# Side-chain changes in a minibinder against the ferric uptake regulation protein

The binder covers a mixed surface of the ferric uptake regulation protein from Pseudomonadota: a helical face bearing nonpolar, polar and charged side chains, and beside it a loop that runs into a strand. The binder is a 66-residue miniprotein that meets this surface with two helices and the loop between them. All structures and binding changes described here are predictions of a computational model, not experimental observations.

Target sequence: MPEERSELRKAGLKVTHPRLQILKLLEETPQKHMTADEIYRSLMSGGEEIGLATVYRVLNQFESAGLVRKHLFTDAGGTSTQACYELDEGGHHDHMVCEDTGKVIEFYDEQIEKRQEEIAREHGYEIVNHSLVMYVRPIKKA

Starting binder sequence: SPAEELRDAEEELREFQRALIIRTGQHREMKRNNDLDADLMARALRELRQDIVNGKAKVRRARAAQ

Backbone model:
């Protein structure tokens, strides 16, 4: 894992086994977003004995160092929440959440971004940060 | 060195103690919001409490080695 060691050092973090394993997992995951439970269970399936307290500690350290973003998603009914984590790749993304499957879809659209900036300026503000989440379902064909 | 080991043990213990305060508050909020990971956080808190017990013992051993 030479690439992961380098990323940790660039972020100002000492190289440790839990940090390497969690970073590798986030880099290799096809889903792009993982909950803490998914991370913990994937580590256990891989034979790692990394505790839950350590998983949360590493994720917090990664978030503080700018390696990871944390997103809090609410279900469609507004009744429950859950955090997901992804690598911070330096680009801004908005999210769609499929109500039927819970699948998270990342997207970026320049026209949406420009319009959000225009709205803020029309009210006398500039955007410092924002997050757009759309709750969606598959289009049914007739 | 023995001095470095003591300093590292003390810093690690302080990190655990700070995390306990923060994550206890997070757990309360997770329960209020019906967060799907509330039970997972409770398990993490139990582990962290044990880490603090072990950390205090580690500091005592490192101090005695001075």
């Amino acid at each position: 894992m030479p690439e992961e060691r380098s990323e940790l050092r660039k972020a100002g973090l000492k190289v440790t086994h839990p940090r390497l394993q969690i970073l590798k997992l986030l880099e290799e995951t096809p889903q792009k977003h993982m909950t803490a439970d998914e991370i913990y269970r994937s580590l256990m399936s891989g034979g790692e004995e990394i505790g839950l307290a350590t998983v949360y500690r590493v994720l917090n350290q990664f978030e503080s160092a700018g390696l990871v973003r944390k997103h809090l998603f609410t279900d469609a009914g507004g009744t429950s929440t859950q955090a997901c984590y992804e690598l911070d790749e330096g680009g801004h993304h908005d999210h769609m959440v499929c109500e039927d499957t819970g699948k998270v879809i990342e997207f970026y659209d320049e026209q949406i971004e420009k319009r959000q900036e225009e709205i803020a300026r029309e009210h006398g503000y500039e955007i410092v940060n924002h997050s757009l989440v759309m709750y969606v379902r598959p289009i049914k064909k007739a | 060195s023995p001095a470095e080991e003591l300093r590292d043990a003390e810093e690690e213990l302080r990190e655990f103690q700070r995390a306990l305060i923060i994550r206890t508050g997070q757990h309360r909020e997770m329960k209020r919001n019906n967060d799907l990971d509330a039970d997972l956080m409770a398990r993490a808190l139990r582990e962290l409490r044990q880490d603090i017990v072990n950390g205090k013992a580690k500091v005592r051993r490192a101090r005695a080695a001075q």

Each round makes a change to the template, the best design so far, and is judged against it.

## Round 1: Asp35Leu

In the computational screen, Asp35Leu is predicted to weaken binding greatly. Asp35, in the binder's loop, lies against target Thr81 and hydrogen-bonds to it. Leucine is similar in size, but its side chain cannot form that bond, which may be why the variant has no reliable placement on the target. The starting design remains the template.

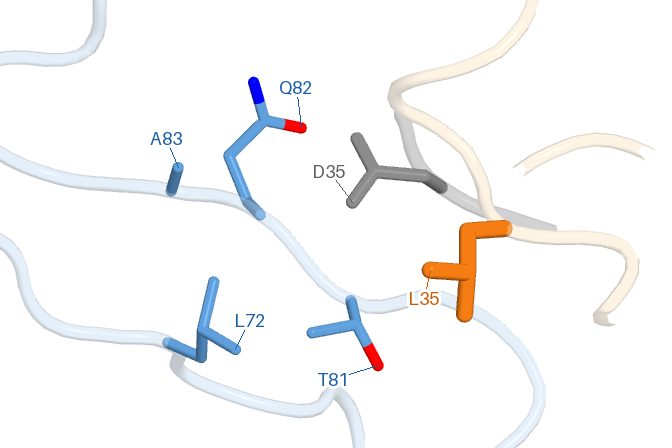
Asp35Leu, with the old side chain in gray, the new one in orange, and target Leu72, Thr81, Gln82 and Ala83 in blue. In every panel, a dashed line is a polar contact in that particular model; only those that persist from model to model count as bonds in the text.

## Round 2: Leu48Asp

With Leu48Asp in place, the binder is expected to bind better. Leu48, on the binder's second helix, only grazes target Ala53, whereas aspartate forms a salt bridge with target Arg57. That arginine also gains a salt bridge to binder Asp51 and packing from binder Phe16. Binder Arg23 loses its hydrogen bond to the backbone of target Tyr56 and now lies near the like charge of Arg57, but the new acidic pairing appears to outweigh these costs. The variant becomes the template.

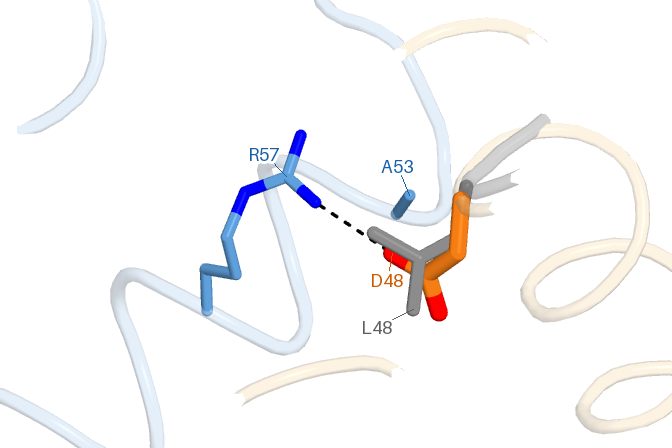
Leu48Asp, shown with target Ala53 and Arg57.

## Round 3: Glu29Arg

As a result of Glu29Arg, predicted affinity falls. Neither side chain makes a persistent target contact from this position on the binder's first helix, although the backbone of binder Asn34 loses a hydrogen bond to target Ser80. The charge reversal may act indirectly by disturbing the nearby loop. Glu29 is retained.

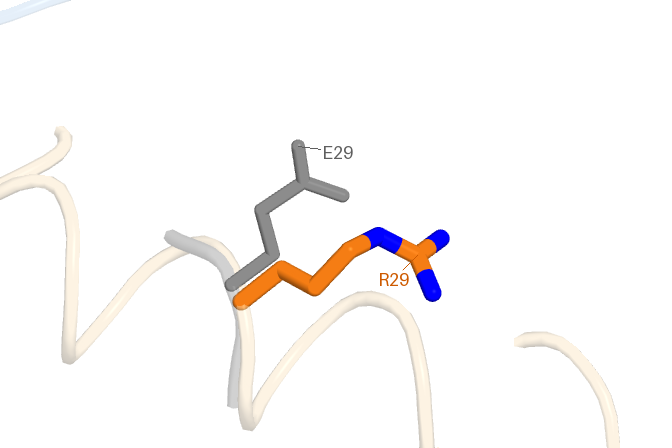
Glu29Arg, with no target residue near enough to be drawn.

## Round 4: Asn33Thr

Introduced into the binder, Asn33Thr leaves the computed affinity about the same. Asn33, at the end of the first helix, only brushes target Thr79, Ser80 and Thr81, while threonine hydrogen-bonds to Thr81. The new bond may do little more than replace one with water. The template is unchanged.

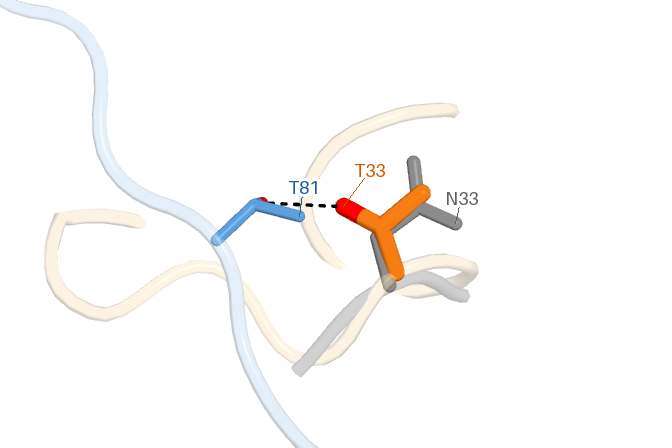
Asn33Thr beside target Thr81.

## Round 5: Ala44Trp

Ala44Trp is predicted to weaken binding severely. Ala44, on the binder's second helix, rests against target Leu52 and Tyr56; with tryptophan there, no dependable bound arrangement emerges. The alanine methyl probably lets the helix approach closely, leaving no room for an indole ring. Ala44 stays.

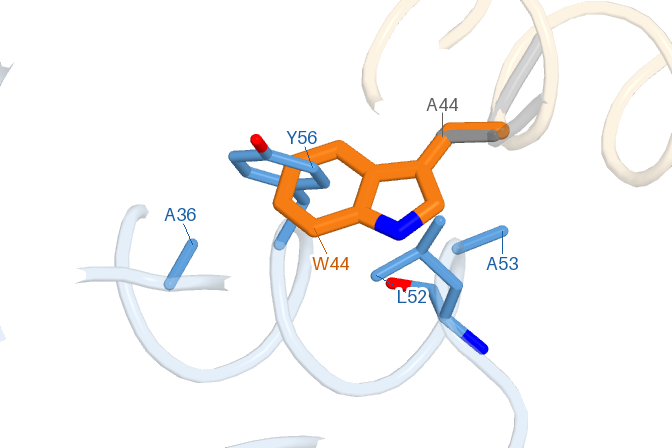
Ala44Trp, with the variant laid onto the template's pose, near target Ala36, Leu52, Ala53 and Tyr56.

## Round 6: Arg43Lys

Carrying Arg43Lys, the binder is expected to bind about as well as the template. Both side chains lean on target Leu52 from the second helix. The contact likely uses the aliphatic stretch that they share, with little dependence on the kind of charged tip. The change is not carried forward.

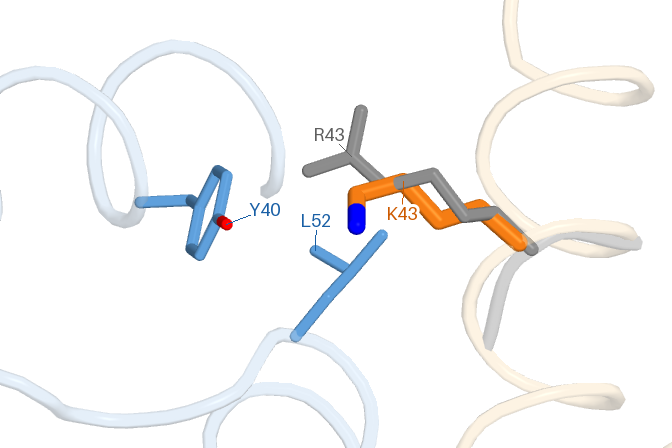
Arg43Lys, shown with target Tyr40 and Leu52.

## Round 7: Glu47Val

Glu47Val brings a large loss of predicted affinity. From the binder's second helix, Glu47 hydrogen-bonds to the backbone of target Leu52 and Ala53 while lying against Leu52. A carboxylate is well suited to exposed backbone amides, and the short, nonpolar valine cannot take over that role. This plausibly explains why the variant cannot be positioned with confidence. Glu47 is kept.

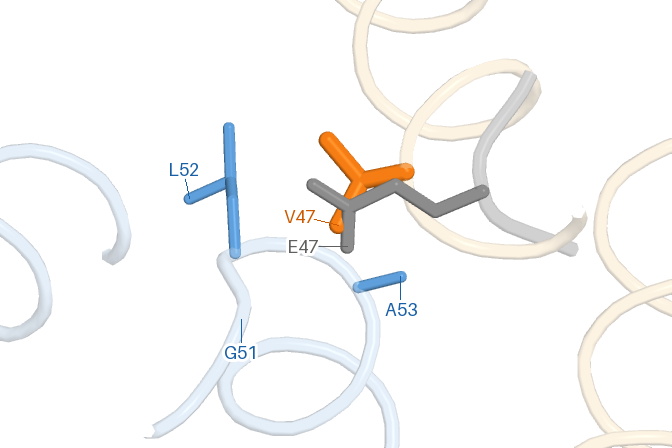
Glu47Val next to target Gly51, Leu52 and Ala53.

## Round 8: Asp48Tyr

Placed in the template, Asp48Tyr gives a modelled affinity that is badly compromised. Tyrosine contacts target Ala53 and hydrogen-bonds to its backbone, but the salt bridge to target Arg57 is gone, and binder Phe16 and Asp51 lose their hold on that arginine too. Binder Arg23, no longer near Arg57, regains its bond to the backbone of target Tyr56 and touches target Asn60, without making up the difference.

Since both leucine and tyrosine fare worse than aspartate, a negative charge here seems to organize the contacts around Arg57. Asp48 remains.

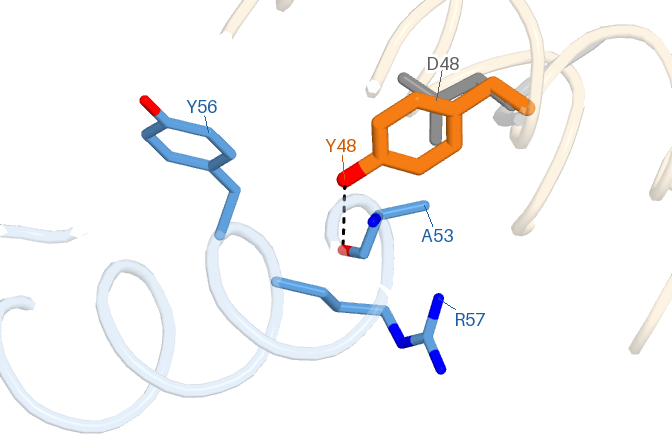
Asp48Tyr, shown with target Ala53, Tyr56 and Arg57.

## Round 9: Arg23Asn

In the screen, Arg23Asn is predicted to strengthen binding. Arg23, on the binder's first helix, lies against target Tyr56 but holds a positive charge close to target Arg57. The neutral asparagine instead hydrogen-bonds to target Asn60, and a salt bridge appears between binder Glu15 and target Arg19. Relief of repulsion and the new polar contacts may all contribute. This variant, carrying Asn23 and Asp48, becomes the template.

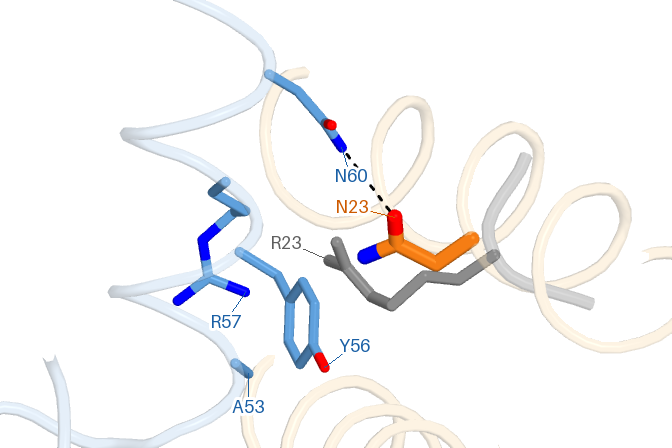
Arg23Asn among target Ala53, Tyr56, Arg57 and Asn60.

## Round 10: Asn33Thr

With Asn33Thr in the new template, the binder is expected to bind much as before. Binder Asn33 now sits against target Thr81, and threonine keeps that contact while adding a hydrogen bond to it. As in round 4, an added bond brings no evident advantage, and Asn33 stays.

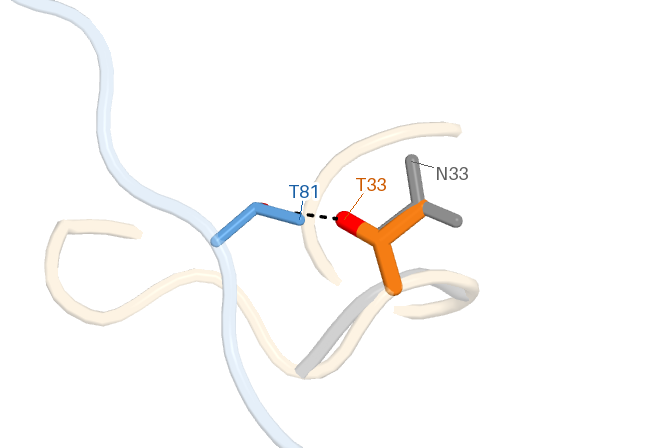
Asn33Thr, drawn with target Thr81.

## Round 11: Leu40Ile

As a result of Leu40Ile, computed affinity declines. Leu40, on the binder's second helix, fits among target Ala36, Asp37, Leu52 and Tyr56. Isoleucine keeps Asp37 and Leu52 but loses Ala36 and Tyr56. Because the two side chains are isomers, the difference likely lies in shape, with branching next to the backbone filling this site less well. Leu40 is retained.

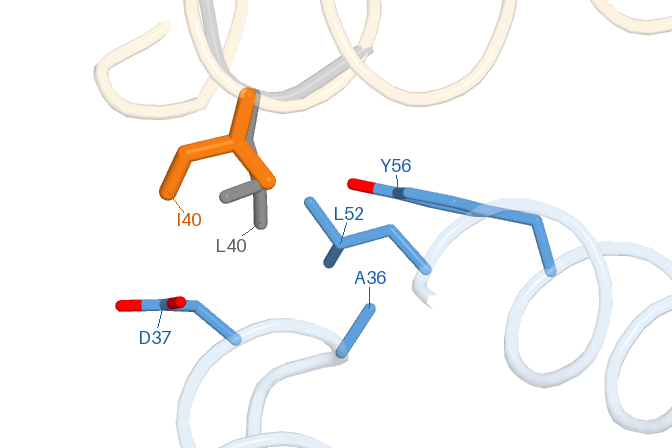
Leu40Ile among target Ala36, Asp37, Leu52 and Tyr56.

## Round 12: Asp51Glu

Introduced into the binder, Asp51Glu lowers the predicted affinity. Either acid forms a salt bridge from the second helix to target Arg57, but with glutamate present, binder Asp48 loses its own bridge. The extra methylene may shift the arginine so that the neighboring acids can no longer share it. The template keeps Asp51.

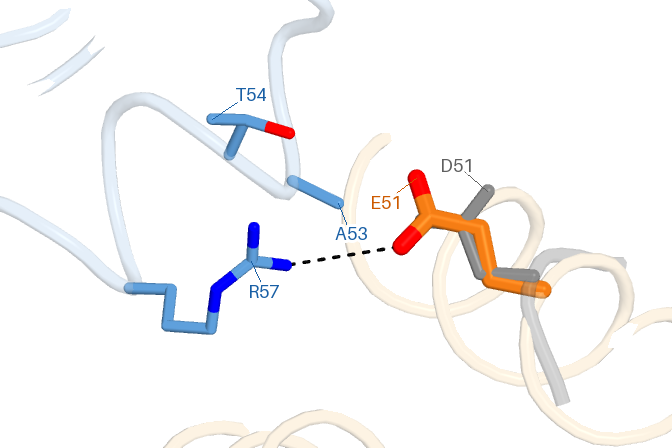
Asp51Glu, shown with target Ala53, Thr54 and Arg57.

## Round 13: Leu36Val

Leu36Val is predicted to leave binding essentially unchanged. In the binder's loop, valine preserves the backbone-to-backbone hydrogen bond with target Thr81 and the contact with target Gln82, giving up only leucine's packing against target Ser80. The main chain seems to matter more here than side-chain reach. The template stays as it is.

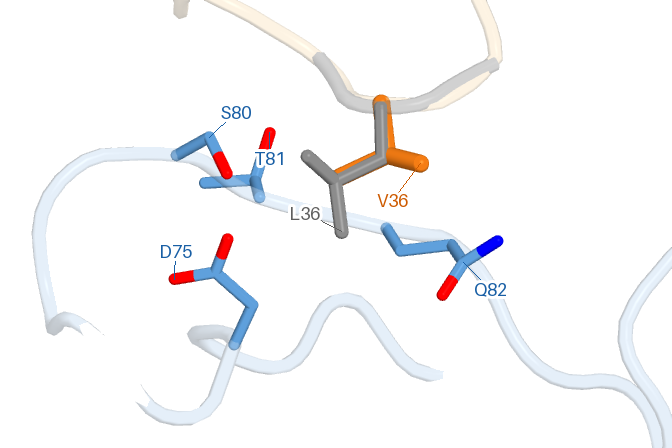
Leu36Val near target Asp75, Ser80, Thr81 and Gln82.

## Round 14: Ala19Glu

With Ala19Glu in place, the binder is expected to bind far worse. Both residues touch target Arg57 from the first helix, but glutamate forms no salt bridge with it, and the bridge between binder Glu15 and target Arg19 disappears. Crowding or an unpaired charge could be responsible, though the contacts do not fully explain so large an effect. Ala19 is kept.

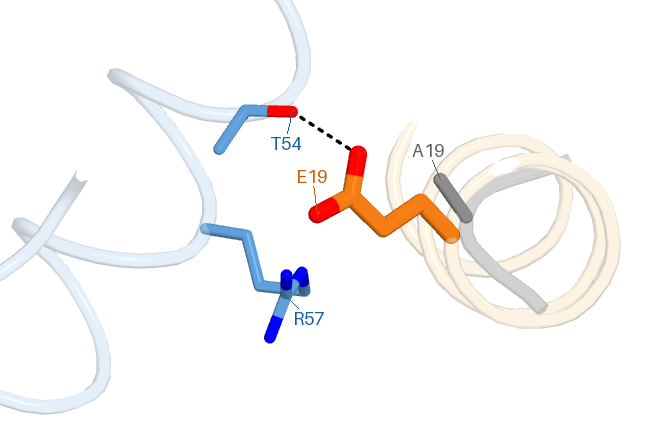
Ala19Glu, with the old binder laid onto the new pose, beside target Thr54 and Arg57.

## Round 15: Glu15Arg

Glu15Arg results in a loss of modelled affinity. Glu15, on the binder's first helix, forms a salt bridge with target Arg19, whereas arginine finds no lasting partner. Binder Glu47 gains a contact with target Gly51, which apparently does not offset the missing charge pair. Glu15 remains.

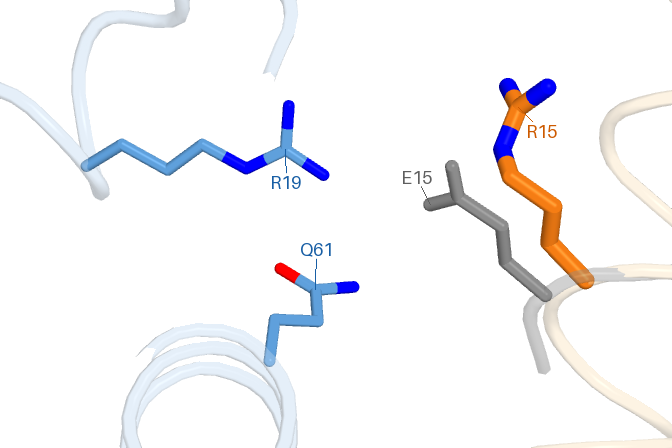
Glu15Arg, shown with target Arg19 and Gln61.

## Round 16: Phe16Trp

Introduced into the binder, Phe16Trp roughly conserves the predicted affinity. Either aromatic side chain lies against target Arg57 from the first helix, and the larger ring gains no new partner, suggesting that phenylalanine already supplies the useful surface. The change is not adopted.

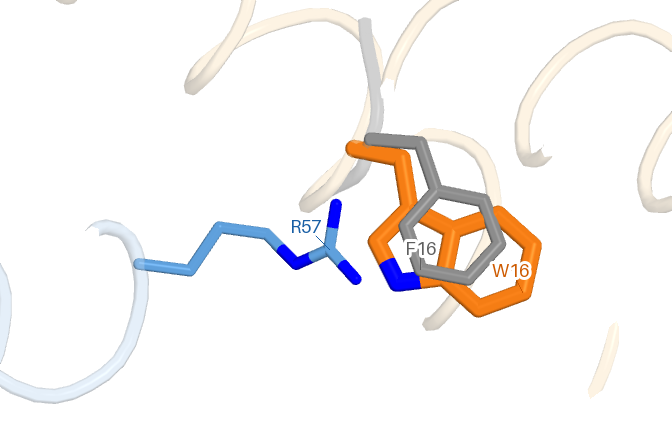
Phe16Trp beside target Arg57.

## The final design: Arg23Asn/Leu48Asp

The best design overall is Arg23Asn/Leu48Asp. It is predicted to bind far better than the starting design, and its interface is modelled with confidence.

Final binder sequence: SPAEELRDAEEELREFQRALIINTGQHREMKRNNDLDADLMARALREDRQDIVNGKAKVRRARAAQ

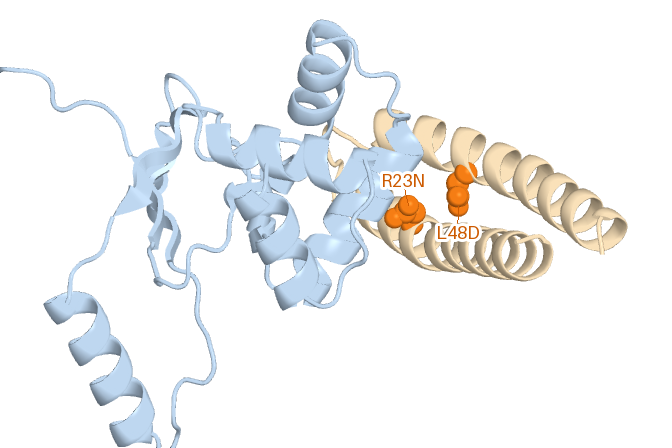
The whole final complex, with the target in pale blue, the binder in pale orange, and the side chains changed by Arg23Asn/Leu48Asp as orange spheres.

## What the target wants from a binder

The predictions favor a binder that complements target Arg57 in both charge and shape. Aspartates at binder positions 48 and 51 share this arginine, while an aromatic ring at 16 and an alanine at 19 lie against it. Nearby, a neutral asparagine at binder position 23 bonds to target Asn60, and a glutamate at 15 pairs with target Arg19. Acids need precise placement, since glutamate is disfavored at 51 and strongly so at 19.

Around target Leu52 and Tyr56, the predictions favor a close nonpolar fit, with leucine at binder position 40 and a small alanine at 44, alongside a glutamate at 47 that bonds to the target backbone. Binder Met41 also touches Tyr56 but is untested. Along target Thr79 to Gln82, the binder's loop contributes the polar side chain of Asp35 and the backbone of residue 36, together with hydrogen bonds from the untested Asn34 and Asp37.

Binder positions 16, 33, 36 and 43 tolerate the conservative replacements tried, without predicted gain. The predictions argue against bulk at 44, isoleucine at 40, uncharged hydrophobic or aromatic side chains in place of the acids at 35, 47 and 48, and arginine at 15, 23 or 29.